Interface edits in a minibinder against a Cytophagales diamine N-acetyltransferase

A histidine on a helix of the target, a diamine N-acetyltransferase from Cytophagales, meets a leucine and a valine of the 75-residue starting binder, with salt bridges nearby. All structures and binding effects described here are computed, and none is measured.

Target sequence: MSLLLHGTDIALRPATRQDRHPIFEWLAHSDLTPLMLGPPTFPENPAPTWVEFVHDYAASYFDDTAPLQGRCFVIERNGEAIGQINYNAIDPERRATELDIWLAHSRHAGKGYGPDAIQTLCTYLAETFGCRDVYLAPSRRNAGAVRAYAKAGFAETPEAPPWFVPDYPDTVVMVKRLLP

Starting binder: MLRVPLNLGGQERTVEFDEDPPLEIRVERLDDPDVPEEVMVVTLRLPDGLRQANYIYSPKNGLTVRKRPGRLRAR

This is the structural model for those sequences.
């Protein structure tokens, strides 16, 4: 049974195995890839290969077999897939996780769909798993993402769980508190 | 230079890593219906005891490095 999570202007559809390749292509081979992953020409941060993506986003992200280990959702608007959002493994002691989000194309950016998707998923995480904190670590160079996350209720924090280690000095660690 | 024997399709191959000796080495086969080739993942717990390095070996792509702080993929 497919359960849609309704936002204001978008819906989140649980991803299936058929979505796995499109989601990878949006990450690795879209016009947004350089912004999300850093420039593809940086020696230490190339776009992922399919095998690397599969290792990062295991098959369980695309079915309901292991919901505490992470899950991908397709962001839909008017029946069109416009991106993806996922949570990762939930830390049961801290009741915390991290989100990843990317749109399918730059034409969908700057229209409030990112913040809408983030708020929608965060409500689901709080209600379904009792999740208390959600973390993101965008690059400071991605000002659009930083603004979108702030609009979605994230704030910069100097404190992060031990498992949350940013890759680069220009990373902004941001947290959204879901429960009081 | 760290040297790790890997078993791919019943044939052992020694793979070299430019790493200091790790605290732990874990070798796992990636078992995924969407990856038909044999792929090995070598996880090293680094000397600081806090970080991990993941190396992915496949016949098509050779050895690649993934930064894996467990559940974190921040950029």
């Amino acid at each position: 049974m497919s359960l849609l999570l309704h936002g204001t202007d978008i819906a989140l559809r649980p991803a299936t195995r058929q979505d796995r390749h499109p989601i990878f292509e949006w990450l690795a081979h879209s016009d947004l890839t350089p912004l999300m992953l850093g420039p593809p020409t940086f020696p230490e941060n190339p776009a992922p290969t399919w095998v690397e993506f599969v290792h990062d986003y295991a098959a369980s992200y695309f079915d309901d077999t292991a919901p505490l280990q992470g899950r991908c959702f397709v962001i839909e608007r008017n029946g069109e897939a416009i991106g993806q959002i996922n949570y990762n493994a939930i830390d049961p002691e801290r009741r915390a996780t991290e989100l990843d989000i990317w749109l399918a194309h730059s034409r969908h950016a700057g229209k409030g769909y990112g913040p809408d998707a983030i708020q929608t998923l965060c409500t689901y995480l709080a209600e379904t798993f009792g999740c208390r904190d959600v973390y993101l670590a965008p690059s400071r160079r991605n000002a659009g993402a930083v603004r979108a996350y702030a609009k979605a209720g994230f704030a910069e924090t100097p404190e992060a769980p031990p498992w949350f280690v940013p890759d680069y000095p220009d990373t902004v660690v941001m947290v959204k508190r879901l429960l009081p | 230079m760290l040297r790790v024997p890997l078993n791919l399709g019943g044939q052992e191959r020694t793979v070299e890593f430019d790493e200091d000796p790790p605290l732990e080495i874990r070798v796992e086969r990636l078992d995924d219906p969407d990856v038909p080739e044999e792929v090995m993942v070598v996880t090293l717990r680094l000397p600081d005891g806090l970080r991990q390095a993941n190396y992915i070996y496949s016949p098509k792509n050779g050895l690649t490095v993934r930064k894996r702080p467990g559940r974190l993929r921040a950029r």

Each design edits the working design, the best binder up to that point, and is compared with it.

Design 1. L30H replaces a loop leucine resting against target Val54 and His55. With L30H in place, predicted binding falls, and the edit is dropped. The histidine only grazes those residues, the pose shifts, and binder Arg66 loses its salt bridge to target Glu52. This patch probably prefers a nonpolar partner.

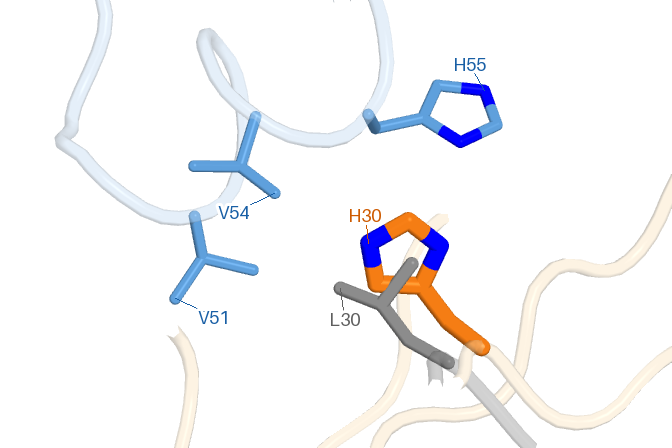
L30H near target Val51, Val54 and His55, with the old side chain gray, the new one orange and target residues blue. Only one of the repeated predictions is pictured each time, with dashes for its possible hydrogen bonds; only those that persist from model to model count as bonds in the text.

Design 2. D34Q and R71W alter two loops. Binder Asp34 pairs with target Arg17 and Arg20 and contacts Trp50, while binder Arg71 brushes target Asn88 and Glu98. The pair is likely a wash and is not kept. In a shifted pose, Gln34 retains the Trp50 contacts and trades salt bridges for hydrogen bonds, which may compensate. Trp71 finds no lasting partner.

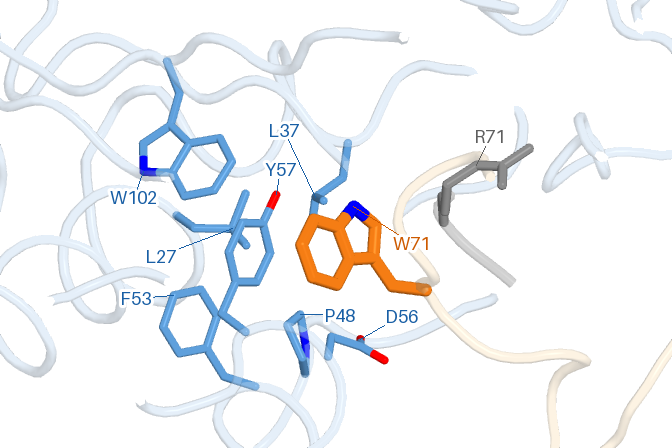
R71W near target Phe53, Tyr57 and Trp102, with the old binder overlaid on the new pose.

Design 3. P69F and L72V change a strand proline and a loop leucine, neither in stable contact with the target. Together they are predicted to strengthen binding, and both enter the working design. Phe69 only skims target Asp167 and Val72 has no consistent partner, so the contacts leave the gain unexplained.

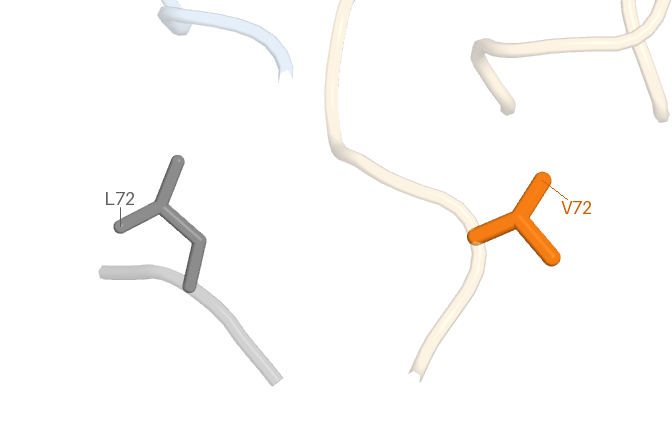
L72V, with the old binder overlaid on the new pose.

Design 4. N54H and R73H replace a strand asparagine without a regular target partner and a loop arginine paired with target Glu98. The computed affinity roughly equals that of the working design, which stands. Binder His54 lies against target His55, while His73 hardly reaches target Asn88 and Glu98. New packing may offset the lost salt bridge.

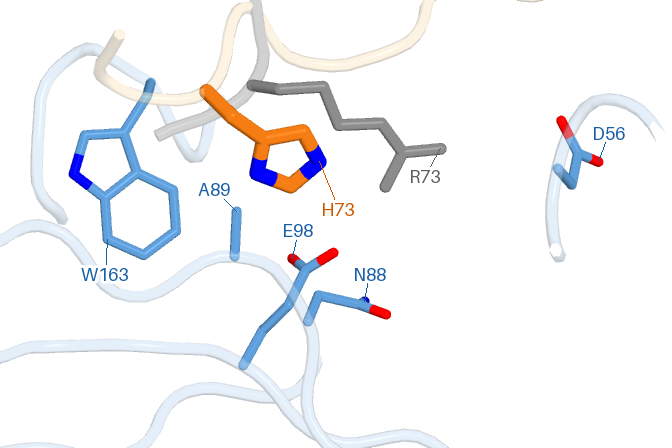
R73H near target Asn88 and Glu98.

Design 5. D32Q and D34Y replace loop aspartates that both pair with target Arg20. Asp32 also contacts target Val54, and Asp34 target Arg17 and Trp50. What they produce is far weaker predicted binding, and both are discarded. The binder cannot be placed reliably, so its new contacts are unknown. Removing both charges opposite the arginines is a plausible cause, as is the tyrosine's bulk.

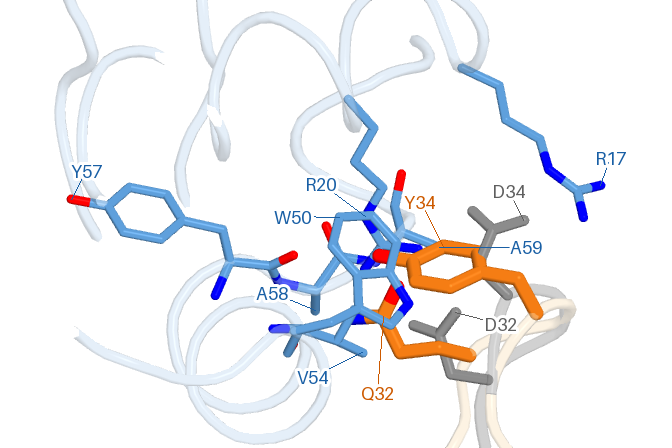
D32Q and D34Y overlaid on the earlier pose, near target Arg17, Arg20 and Trp50.

Design 6. D34N neutralizes the aspartate facing target Arg17, Arg20 and Trp50 while preserving its shape. With D34N in place, modelled binding falls, so Asp34 stays. The asparagine keeps the Trp50 contacts and hydrogen-bonds to Arg20, but the salt bridges vanish and binder Pro33 leaves Arg17. Losing hold of Arg17 may matter, since the equally neutral glutamine of design 2 still reaches its backbone.

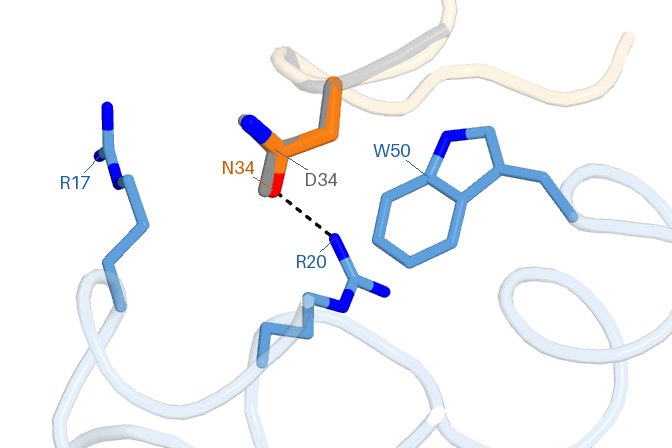
D34N near target Arg17, Arg20 and Trp50.

Design 7. L50Y and R73Q replace a strand leucine grazing target Val165 and the arginine paired with target Glu98. They are likely a wash, and neither is retained. Tyr50 lies against target Asp167, Tyr168 and Pro169, and Gln73 against target Asp100. Packing may again balance a lost charge pair.

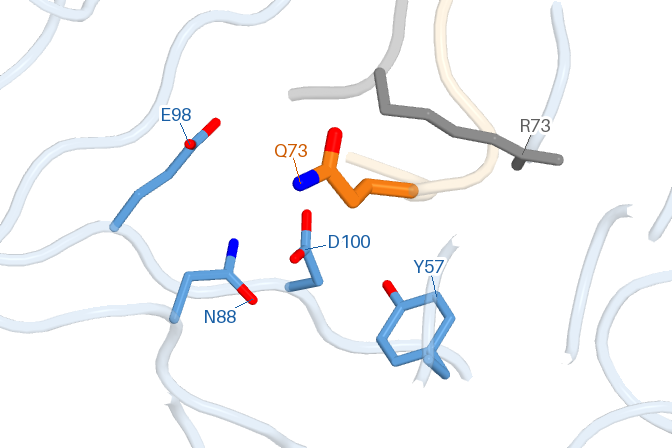
R73Q near target Glu98 and Asp100, with the old binder overlaid on the new pose.

Design 8. N54F puts an aromatic ring in place of the strand asparagine that lacks a target partner. It greatly strengthens predicted binding and joins the working design. Phe54 itself makes no persistent contact, but binder Leu50, Arg51 and Tyr55 gain contacts with target Pro166, Asp56 and Glu52, respectively. The effect may be indirect, through better seating of their shared strand.

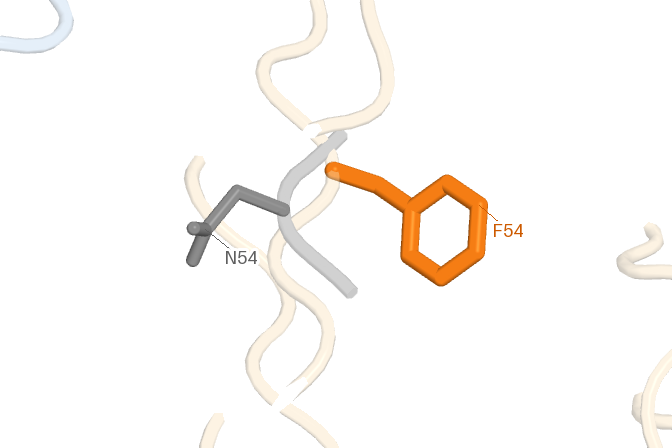
N54F, with the old binder overlaid on the new pose.

Design 9. F69Y adds a hydroxyl to a residue now resting on target Tyr168 and Pro169, with a backbone hydrogen bond to Asn45. The expected affinity about equals that of the working design, which keeps Phe69. Tyr69 preserves the hydrogen bond but loses the packing, and binder Arg71 changes partners. That packing appears replaceable.

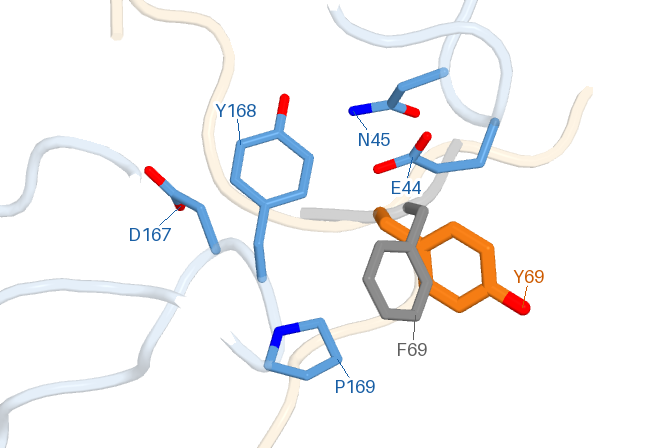
F69Y near target Asn45, Tyr168 and Pro169.

Design 10. V41Y and R68E alter two strands. Val41 touches target His55, while Arg68 pairs with target Glu52 and contacts Asn45, Pro46 and Pro48. The result is much weaker computed binding, and both edits are dropped. The pose shifts, with Tyr41 still on His55 and Glu68 scarcely reaching Glu52. Repulsion between the glutamates, crowding by tyrosine, or both could be responsible.

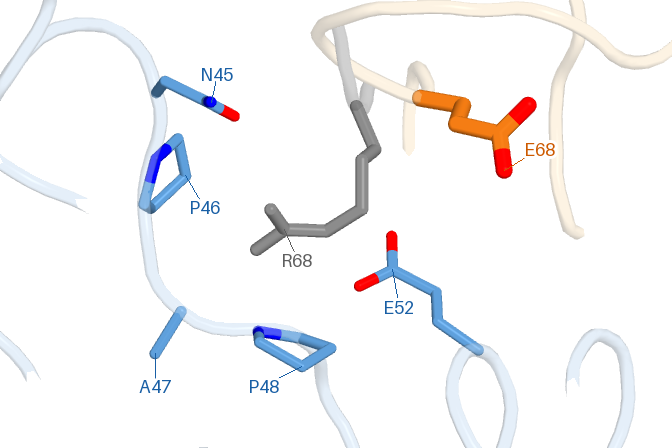
R68E near target Asn45, Pro46, Pro48 and Glu52.

Design 11. R66K and R75S replace two arginines. Strand residue Arg66 pairs with target Glu52 and contacts Ala47 and Thr49. Terminal Arg75 pairs with target Asp167, touches Phe42 and Tyr168, and bonds backbone to backbone with Met36 and Ser139. With both edits in place, predicted binding stays level, and neither is kept. Lys66 preserves its salt bridge and Ser75 its backbone bonds, which may suffice.

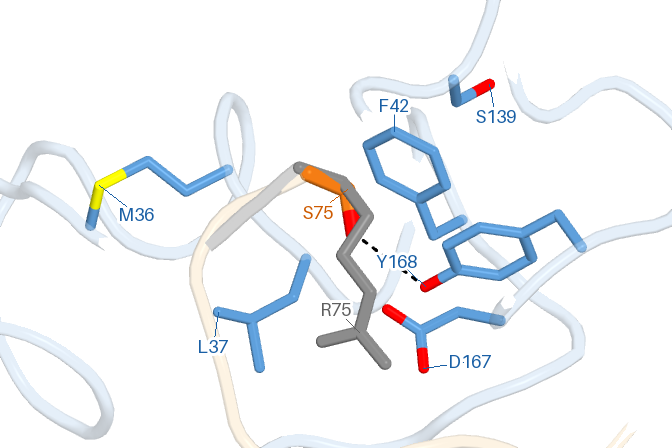
R75S near target Met36, Ser139, Asp167 and Tyr168.

Design 12. V35D and Y55I replace a loop valine on target Val51 and Val54 and a strand tyrosine that touches target Glu52 and hydrogen-bonds to His55. They are likely a large setback and are discarded. Asp35 disengages, Ile55 meets target Val51 and Glu52 without the hydrogen bond, and binder Asp34 loses target Trp50. A charge probably suits the valine patch poorly, though either edit could cause the drop.

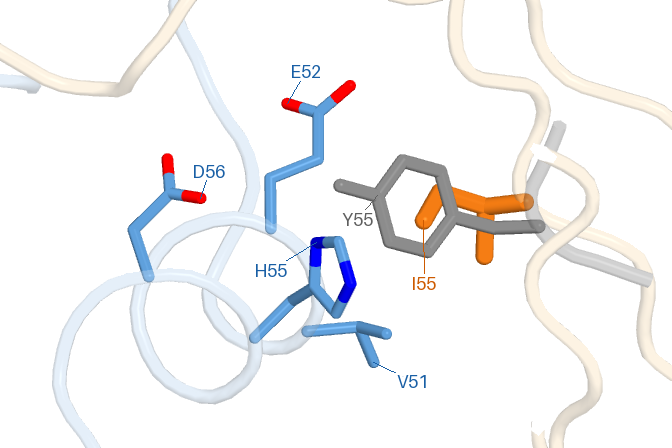
Y55I near target Val51, Glu52 and His55.

Design 13. Q52K and I56T flank binder Phe54, at strand positions currently without stable target contacts. They strengthen modelled binding and are carried forward. Lys52 lies along target His55 and pairs with Asp56, taking over from binder Arg51. Thr56 has no regular partner, but Phe54 now meets target Glu52 and His55. The lysine is a plausible contributor, although neither edit is tested alone.

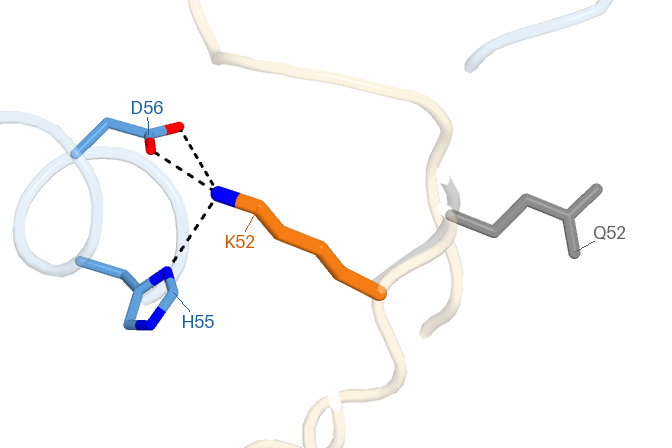
Q52K near target His55 and Asp56.

Design 14. D48E and L50I alter a loop aspartate brushing target Pro166 and the leucine on target Val165. The predicted affinity approximately matches that of the working design, which stands. Glu48 makes only glancing contacts, while Ile50 keeps Val165 and adds a backbone hydrogen bond with Pro166. This region seems tolerant of conservative edits.

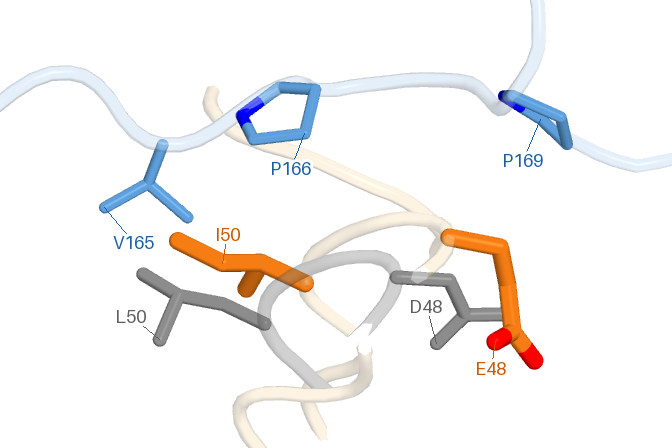
D48E and L50I near target Val165, Pro166 and Pro169.

Design 15. R75S, now alone, removes the side chain that pairs with target Asp167 and touches Phe42 and Tyr168. It produces essentially unaltered computed binding and is not adopted. Serine keeps the Tyr168 contact and the backbone bonds to target Met36 and Ser139, suggesting that the salt bridge is dispensable.

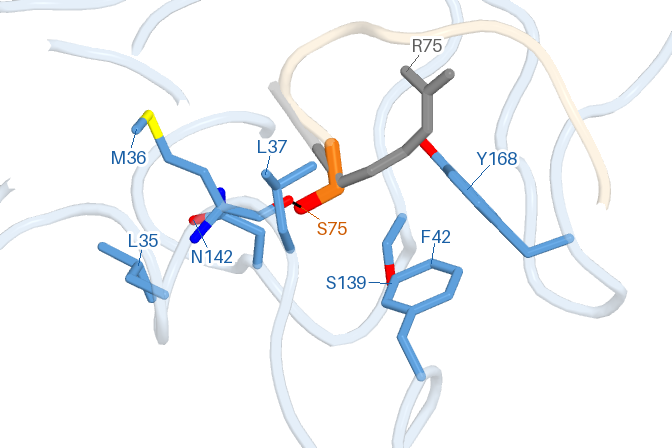
R75S near target Met36, Phe42, Ser139 and Tyr168.

Design 16. E28N and R68I replace a strand glutamate hydrogen-bonded to target His55 and the arginine engaging target Pro46 and Glu52. With both in place, expected binding stays level, and the working design is unchanged. Asn28 loses contact, while Ile68 still rests on Glu52. Position 68 apparently needs no positive charge, so losing its salt bridge is unlikely to explain design 10 alone.

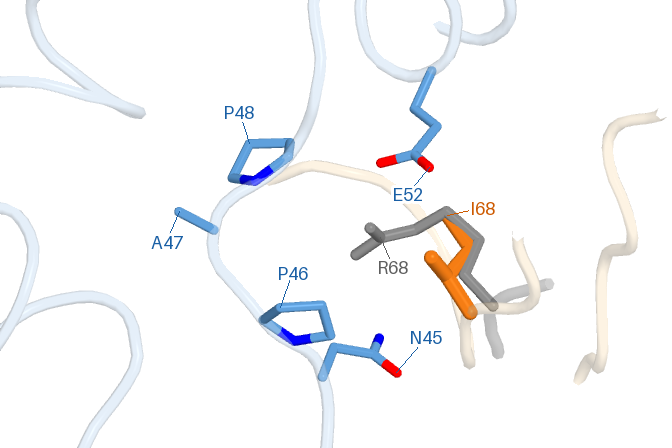
R68I near target Pro46, Pro48 and Glu52.

The best binder overall is design 13, carrying Q52K, N54F, I56T, P69F and L72V. It is predicted to bind far better than the starting binder, through a confidently modelled interface.

Final binder: MLRVPLNLGGQERTVEFDEDPPLEIRVERLDDPDVPEEVMVVTLRLPDGLRKAFYTYSPKNGLTVRKRFGRVRAR

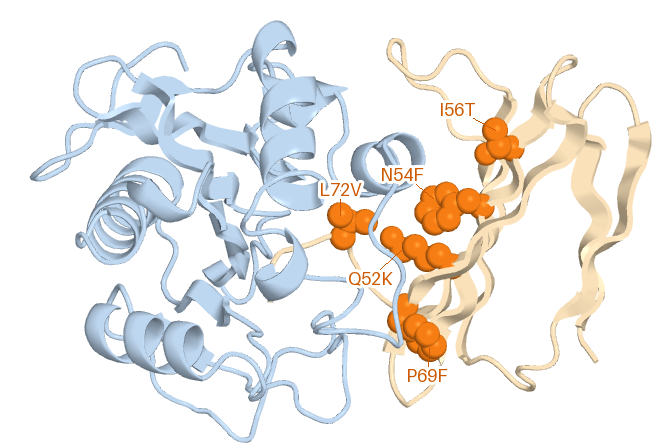
The final complex, with the target pale blue, the binder pale orange and side chains that differ from the start as orange spheres.

The predictions favor nonpolar cover for target Val51, Val54 and His55, supplied by binder Leu30, Val35, Val39, Val41 and Phe54. Only Phe54 has a large gain traced to a single edit. Around this patch they favor complementary charges: binder Asp32 and Asp34 facing the target arginines, Lys52 facing target Asp56, and arginine or lysine at binder position 66 facing target Glu52.

They also favor binder Phe69 and Val72 as a pair, with Val72 ultimately nestled among target Pro48, Phe53 and Tyr57. Binder positions 50, 73 and 75 appear more permissive. The predictions disfavor histidine at binder position 30 and asparagine at 34, and most strongly the pairs D32Q with D34Y, V41Y with R68E, and V35D with Y55I. By inference, a binder should keep its acidic loop and avoid new negative charges against the target's valines or Glu52.